# Fitting a helical minibinder to a SAM domain protein

How do you cover an oily patch of protein surface while satisfying the charged groups around it? Nonpolar side chains benefit from leaving water, but charges need compensation when they do. That is the problem at this site on a SAM domain-containing protein from Meganyctiphanes norvegica. Every structure and effect described here is computed, and none rests on a binding measurement.

Target sequence: MSSEGNTDHPTECLFDFLKGIGLHHLGDYFRVLGCTYTKDLKLLEPQELNTIQLVSRRKLEKCIEHVPMQYEAPPPESSLGEYLRWYGLQHLEGFLNTIGVFTVNDIAYLHEEDLCLLRPVPRRRLLAASKQH

Starting binder: SSEDEREYARAMKRYVKLRRDISKIKAKKRSKADEKKLAELEKQLKVAQKIISKYLDKQAEQQ

Predicted structure:
Amino acid sequence: MSSEGNTDHPTECLFDFLKGIGLHHLGDYFRVLGCTYTKDLKLLEPQELNTIQLVSRRKLEKCIEHVPMQYEAPPPESSLGEYLRWYGLQHLEGFLNTIGVFTVNDIAYLHEEDLCLLRPVPRRRLLAASKQH
Amino acid sequence: SSEDEREYARAMKRYVKLRRDISKIKAKKRSKADEKKLAELEKQLKVAQKIISKYLDKQAEQQ
């Protein structure tokens, strides 16, 4: 399977990727964790990887070996809405506004407990994106 | 729907208040009565969280 990287978005559909490498059976598990994009697999914690059947885990780890840990940065001076859309998190804007996040800079002041109601991977994606920025 | 949005809005107001109340109790030395109240508030928080999470997950499921 070729490395396409030919979409306009910084994210690639996880489930198409899994199907292409013969791991579609893991789709429901990753969906429960909130994974949507292939790069989300880099946000999994060791305990979450260790629950995968051994050979499936090794195959997965090998296939994502070359996937970068970092997300491409959004345009400078992005609004909160533009920033969230860049990372596939636009559905969170209302929630974030309610707890006092109105700008991209405000994301840096979030703590993990502020986000504990989110599924694990969207929470980590939001926080990882803010560290890169 | 507007009904879902109103339920979400109510759950968010409850969530914010509960987080504040729980934080106040956790910031002091807790009696046995405080521990009972904390457990009740945390139960209520989980209910609000479930409503909010369901709404956010529904919003996330766009293709």

The binder has two helices and 63 residues. Higher residue numbers always belong to the target, and lower ones belong to the binder unless marked otherwise. The target's Leu92, Phe95 and Leu117 form the nonpolar patch, bordered by acidic Glu113 and Asp114, along with His91 and basic Arg119.

Each mutant is built from and compared with the reference, meaning the best design so far. Its changes carry forward only if it becomes the new reference.

## Where the helices meet the target

What does Y8Q, early in helix 1, do?

Result: Predicted affinity is lower. Tyr8 hydrogen-bonds to the backbone of target Phe95, whereas glutamine finds no lasting partner. Glutamine can also donate a hydrogen bond, but it may lack the reach and rigidity of the ring.

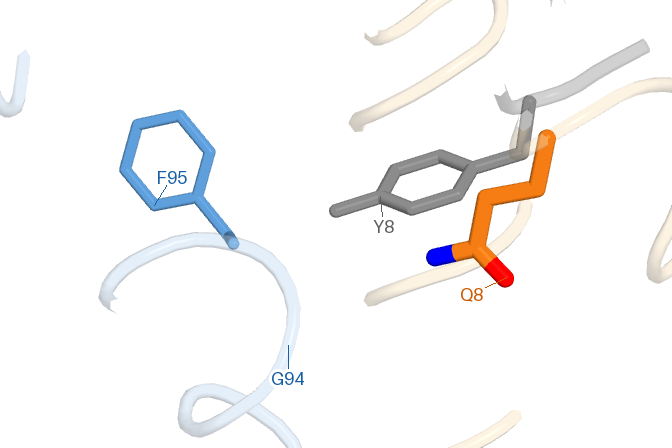
Y8Q beside target Gly94 and Phe95, with the old side chain gray, the new one orange and target residues blue. In every panel, a dashed line is a polar contact in that particular model; the text counts only contacts that most of the models share.

How does R19D, farther along helix 1, fare?

Result: This mutant is predicted to bind far worse. Arg19 forms a salt bridge with target Asp114, and with aspartate the binder has no reliable placement. A likely cause is that attraction gives way to repulsion between acids.

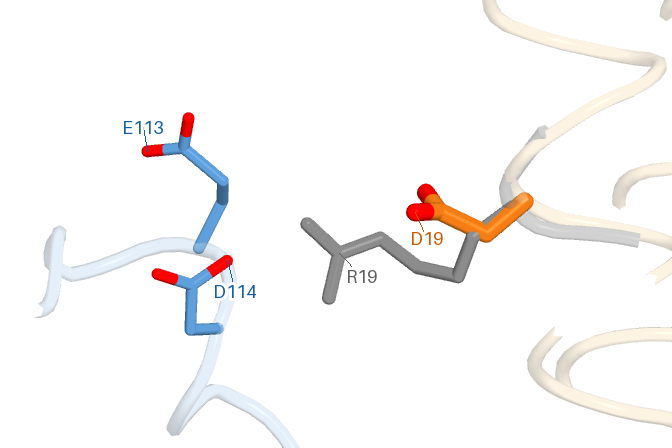
R19D laid onto the reference pose, with target Glu113 and Asp114.

What happens with L56F and Q62R in helix 2?

Result: Predicted binding is greatly reduced. Leu56 rests against target Leu92 and Phe95, while Gln62 has no regular partner. The mutant's position is uncertain. A rigid ring may fit the leucine's space poorly, though the two changes cannot be separated.

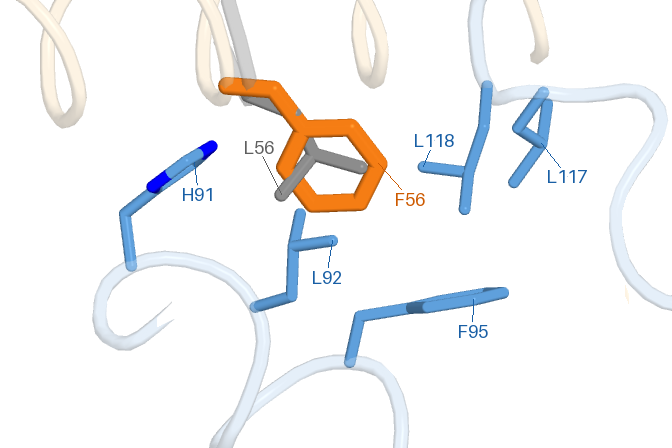
L56F among target His91, Leu92, Phe95, Leu117 and Leu118.

What about Y8N in helix 1 with Q49I in helix 2?

Result: Predicted binding is essentially unchanged, and the reference stays. Asn8 loses the backbone bond to target Phe95, Ile49 lies against Leu117 as glutamine does, and binder Tyr15 gains contact with Phe95. Extra nonpolar packing may offset the missing bond.

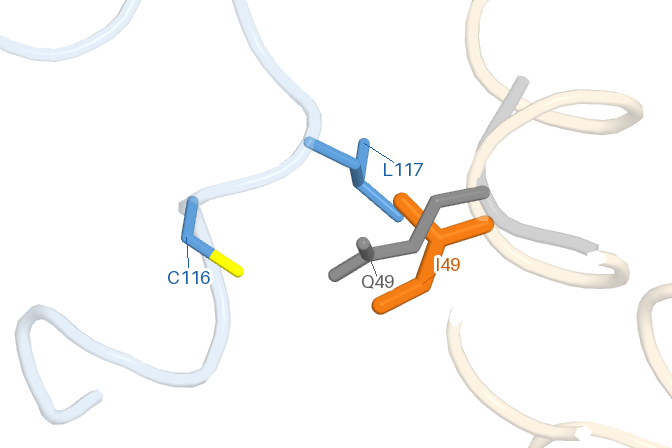
Q49I next to target Cys116 and Leu117.

Does K26R in helix 1 make a difference?

Result: Predicted affinity is higher, making this the new reference. Lys26 has no persistent contact, while arginine just grazes target Glu113. Both are positive, so arginine's longer, broader tip may reach the acidic edge more easily, although so faint a contact is only a partial explanation.

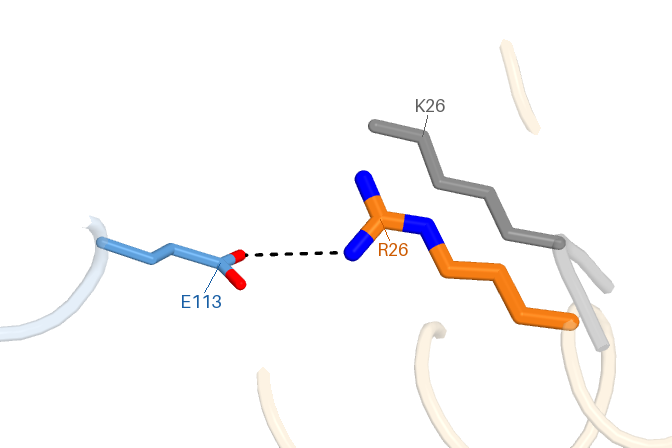
K26R with target Glu113.

## The nonpolar patch and its neighbors

How do S53F and L56I in helix 2 work out?

Result: The pair is predicted to bind much worse. Ser53's hydrogen bond to the Leu117 backbone gives way to a ring against target Phe95, Leu115, Leu117 and Leu118. Ile56 keeps Leu92 but trades Phe95 for His91. The binder shifts, and Arg19 loses the salt bridges it makes to Glu113 and Asp114 in the reference. Added bulk appears to buy local packing at the expense of overall alignment.

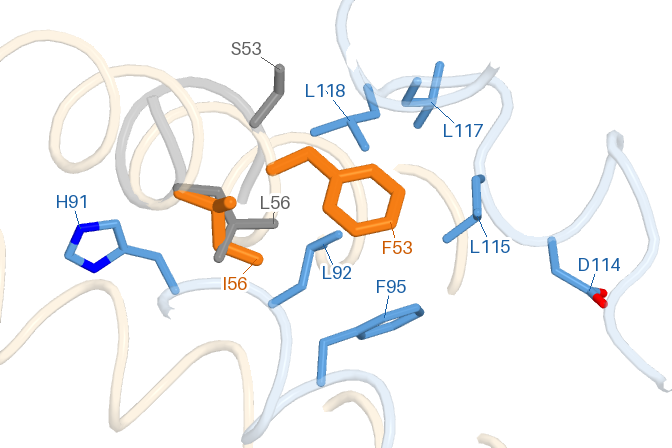
L56I and S53F amid target residues including Leu92, Phe95 and Leu117.

What follows from M12A in helix 1 plus I52L and S53T in helix 2?

Result: Predicted affinity is far lower. In the reference, Met12 covers target Phe95 and Thr98, while Ile52 and Ser53 engage Leu117. No dependable complex emerges for the mutant. Shortening one side chain while moving or adding branches on the others may spoil a close fit.

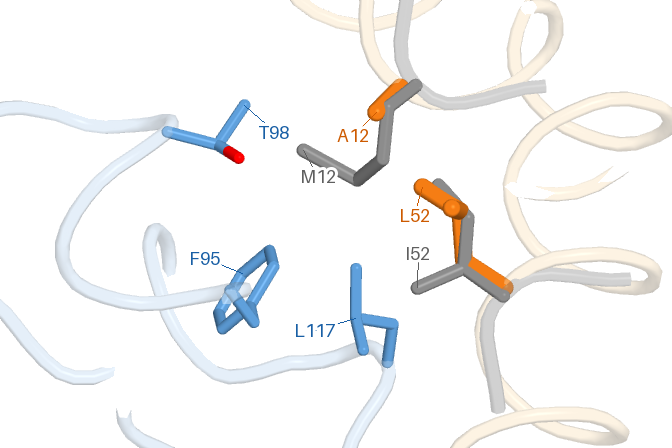
M12A and I52L with target Phe95, Thr98 and Leu117.

And L56W, D57E and A60D, all in helix 2?

Result: Predicted binding is reduced. Tryptophan extends leucine's contacts to target His91, Leu117 and Leu118. Asp60 replaces alanine's packing with a hydrogen bond to His91, and takes over the Arg119 salt bridge from position 57. However, Met12 leaves Thr98, and Arg19 parts from Glu113 and Asp114. The losses on helix 1 seem to outweigh the gains on helix 2.

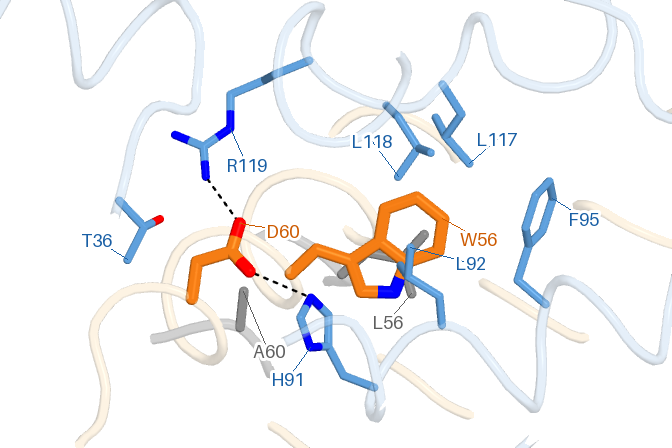
L56W and A60D amid target residues including His91, Phe95 and Arg119.

What do I52L and A60S do to helix 2?

Result: The mutant is predicted to bind far worse. Ile52 normally meets target Leu117 and Ala60 meets His91, but now the binder cannot be placed with confidence. Altered branching or a hydroxyl at a packed position could be responsible.

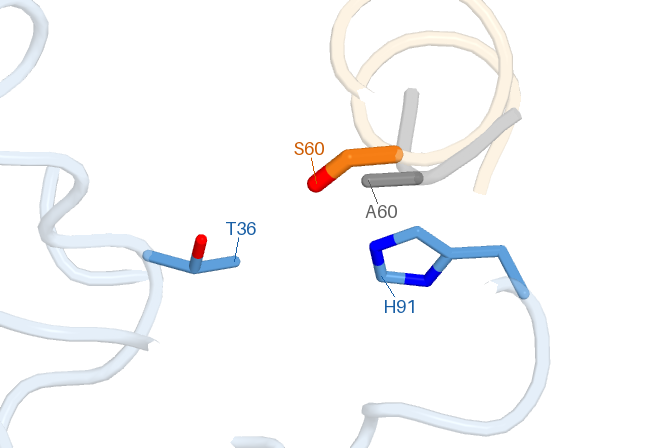
A60S near target Thr36 and His91.

## Between the acidic edge and the patch

What is the effect of R19N in helix 1?

Result: Predicted binding is sharply reduced. Short, neutral asparagine cannot reproduce arginine's salt bridges to target Glu113 and Asp114, and no convincing bound arrangement appears. Alongside R19D, this suggests that losing arginine is costly even without added repulsion.

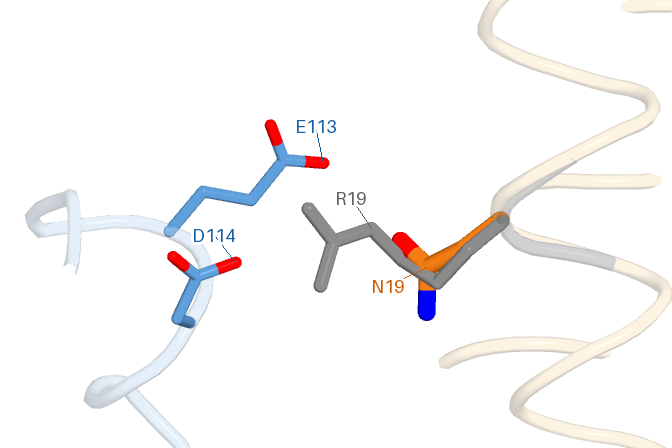
R19N superimposed on the reference pose, beside target Glu113 and Asp114.

How about M12V and L56V, one on each helix?

Result: Predicted affinity is lower. Val12 keeps target Thr98 and Val56 keeps Leu92, but neither reaches Phe95, presumably because valine is too short. Tyr15 swaps its Leu117 packing for hydrogen bonds to Glu113 and Asp114, while Arg19 loses its bridge to Glu113.

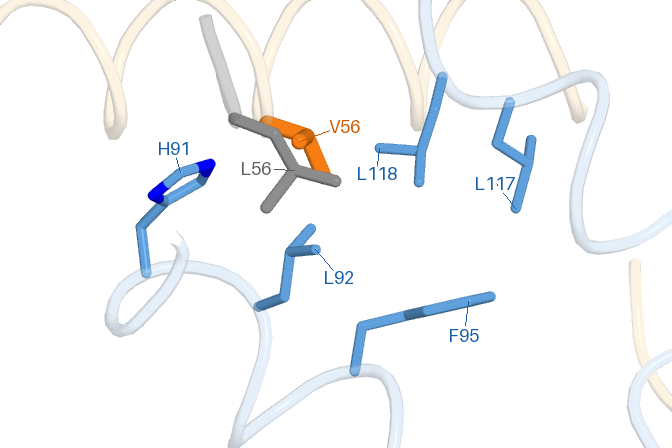
L56V with target His91, Leu92, Phe95, Leu117 and Leu118.

Where does Y8M in helix 1, with Q49E and S53P in helix 2, lead?

Result: This combination is predicted to bind much worse. In the reference, Tyr8 only brushes target Gly94 and Phe95, Gln49 leans on Leu117, and Ser53 bonds to that residue's backbone. The mutant's binding mode is unresolved. Proline is a plausible suspect because it removes the hydroxyl and can distort a helix, but it is not tested alone.

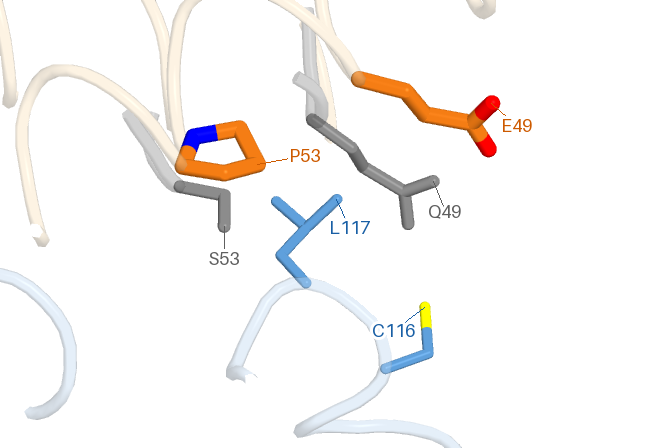
Q49E and S53P beside target Cys116 and Leu117.

What comes of pairing L56V with A60Q in helix 2?

Result: Predicted affinity is far lower. Leu56 sits on target Leu92 and Phe95, and Ala60 on His91, whereas the mutant has no trustworthy fit. Valine may underfill one space while glutamine crowds the next.

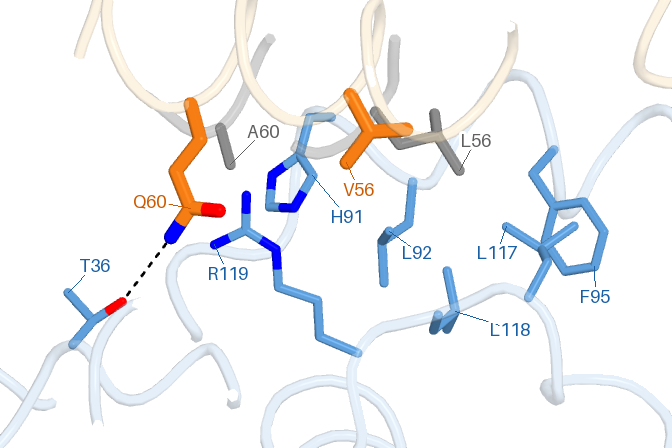
L56V and A60Q amid target residues including His91, Leu92 and Phe95.

How does the binder respond to L56G in helix 2 and Q63G at its tail?

Result: Predicted binding is reduced. Leu56's packing against target Leu92 and Phe95 disappears, as do Gln63's hydrogen bonds to Gly88, Gln90 and His91. Lacking side chains, the glycines make only glancing contacts. The binder moves, bringing Tyr8 to His91 and Met12 to Leu117 but breaking Arg19's salt bridges.

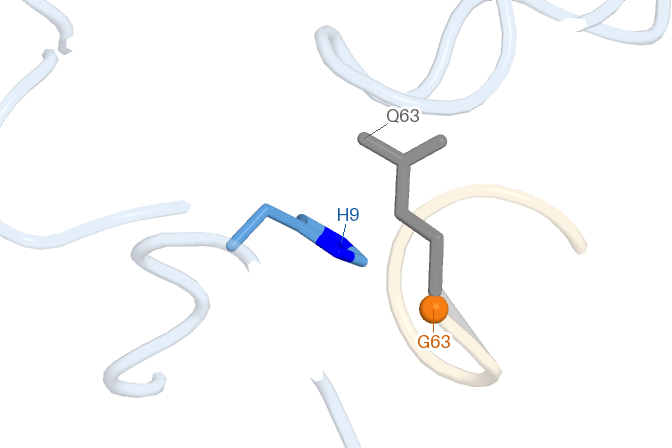
Q63G near target His9, with the old binder laid onto the new pose.

## Around the rim of the site

What happens with R19K in helix 1 and D57E in helix 2?

Result: The mutant is predicted to bind worse. Glu57 preserves aspartate's packing and salt bridge with target Arg119. Lys19, however, holds neither Glu113 nor Asp114, and Tyr15 slips off Leu117. Position 19 therefore seems to need arginine's geometry as well as its charge.

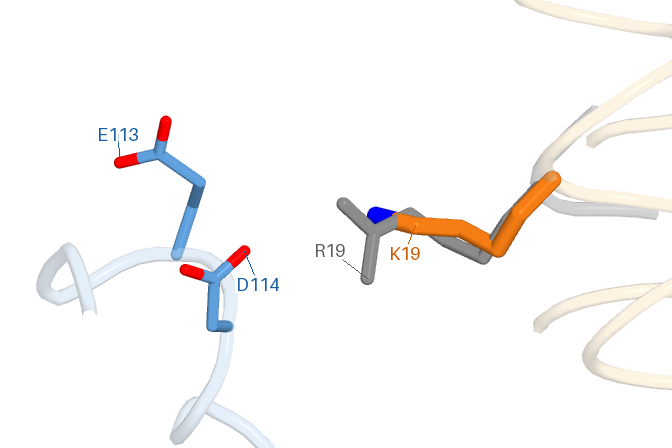
R19K with target Glu113 and Asp114.

What about E42K and D57N in helix 2?

Result: Predicted binding is improved, and both changes enter the reference. Position 42 has no stable target contact before or after. Asn57 stays against target Arg119, exchanging a salt bridge for a hydrogen bond, while binder Glu61 picks up a salt bridge to that arginine. This arrangement may suit Arg119 better, though the binder's more positive overall charge could also contribute.

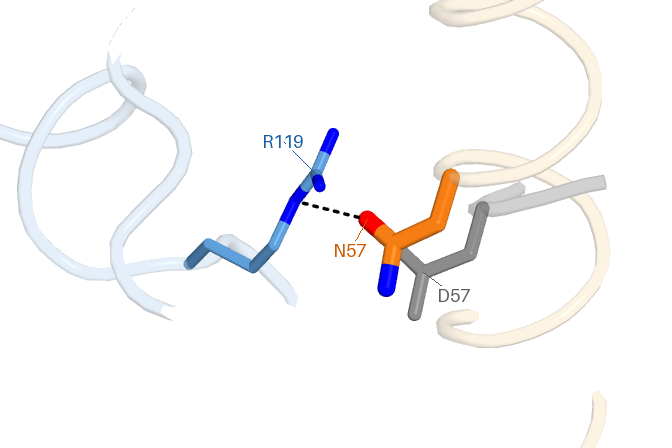
D57N beside target Arg119.

How do A60L and E61K, late in helix 2, fare?

Result: Predicted affinity is much lower. Ala60 lies against target His91 and Glu61 pairs with Arg119 in the reference, but the mutant settles into no credible position. Lysine probably repels Arg119, and leucine may be too large beside His91.

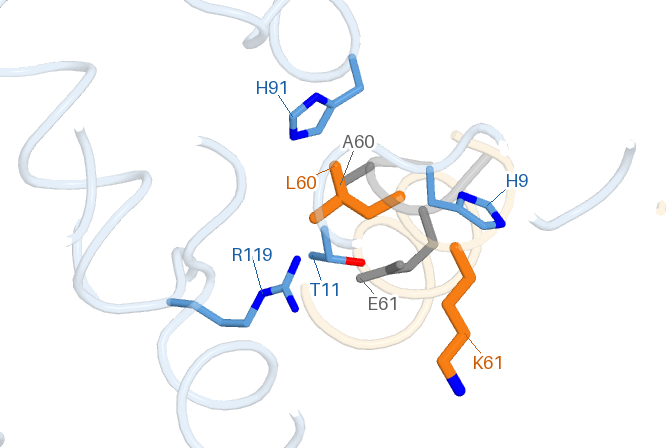
A60L and E61K laid onto the reference pose, with target His9, Thr11, His91 and Arg119.

What do I22M in helix 1 and E61D in helix 2 bring?

Result: This mutant is predicted to bind better and becomes the reference. Unlike isoleucine, Met22 lightly touches target Glu113, and Asp61 retains the bridge to Arg119. Arg19 gains a hydrogen bond to His111 and Leu45 meets Glu113, while Tyr15 leaves Leu117 and Gln63 loses its bond to the His91 backbone. Closer coverage of the acidic edge may explain the net gain.

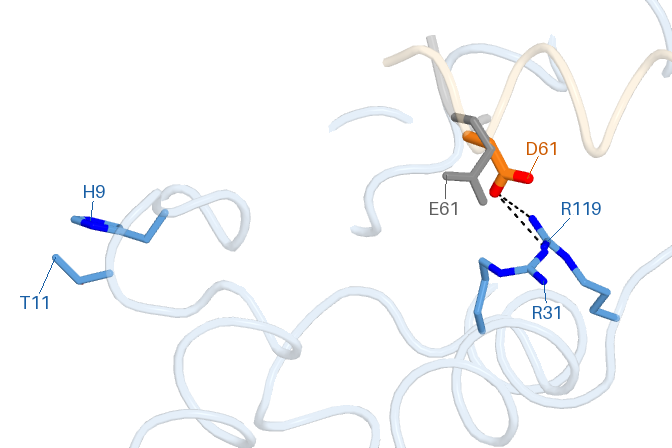
E61D with target His9, Thr11, Arg31 and Arg119.

What is the effect of M12L in helix 1 with V47P and A60G in helix 2?

Result: Predicted affinity is higher, and all three changes are kept. Leu12 preserves methionine's contacts with target Phe95 and Thr98, position 47 still has no steady partner, and Gly60 only skims His91, where alanine packs. Tyr15 gains Phe95 and Met22 settles against Glu113, although Arg19 loses its bonds to His111 and Glu113. Less flexible leucine may help, but proline and glycine usually weaken helices, and the contacts do not fully explain the gain.

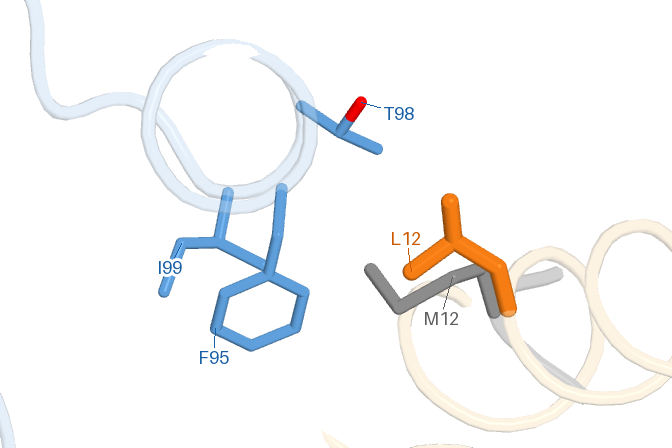
M12L beside target Phe95, Thr98 and Ile99.

## The whole interface

The best design carries M12L, I22M, K26R, E42K, V47P, D57N, A60G and E61D. It is predicted to bind far better than the starting binder, and its interface is modelled with confidence.

Final sequence: SSEDEREYARALKRYVKLRRDMSKIRAKKRSKADEKKLAELKKQLKPAQKIISKYLNKQGDQQ

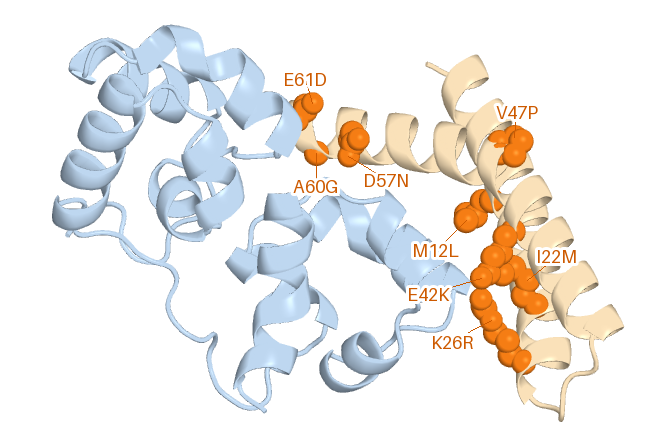
The final complex, with the target pale blue, the binder pale orange and side chains that differ from the start as orange spheres.

What does this target want? Over Leu92, Phe95 and Leu117, the predictions favor medium-sized nonpolar side chains: leucine or methionine at binder position 12, isoleucine at 52 and leucine at 56, supported by Tyr15. Small, polar Ser53 fits beside them and bonds to the target backbone. Every mutant altering 52, 53 or 56 is predicted to bind worse, though each includes other changes.

At the acidic edge, they favor arginine. Arg19 pairs with target Asp114, and Arg26 ends up pairing with Glu113 and hydrogen-bonding to His111. Single changes support both choices. Near target Arg119, the preferred combination is asparagine at 57 and an acid at 61, while His91 appears to suit alanine or glycine at 60 and a hydrogen bond from Gln63.

The predictions argue against replacing Arg19, shortening side chains until they miss Phe95, or facing Arg119 with a positive charge. They also discourage bulk that adds packing in the center while pulling apart the salt bridges at the edge.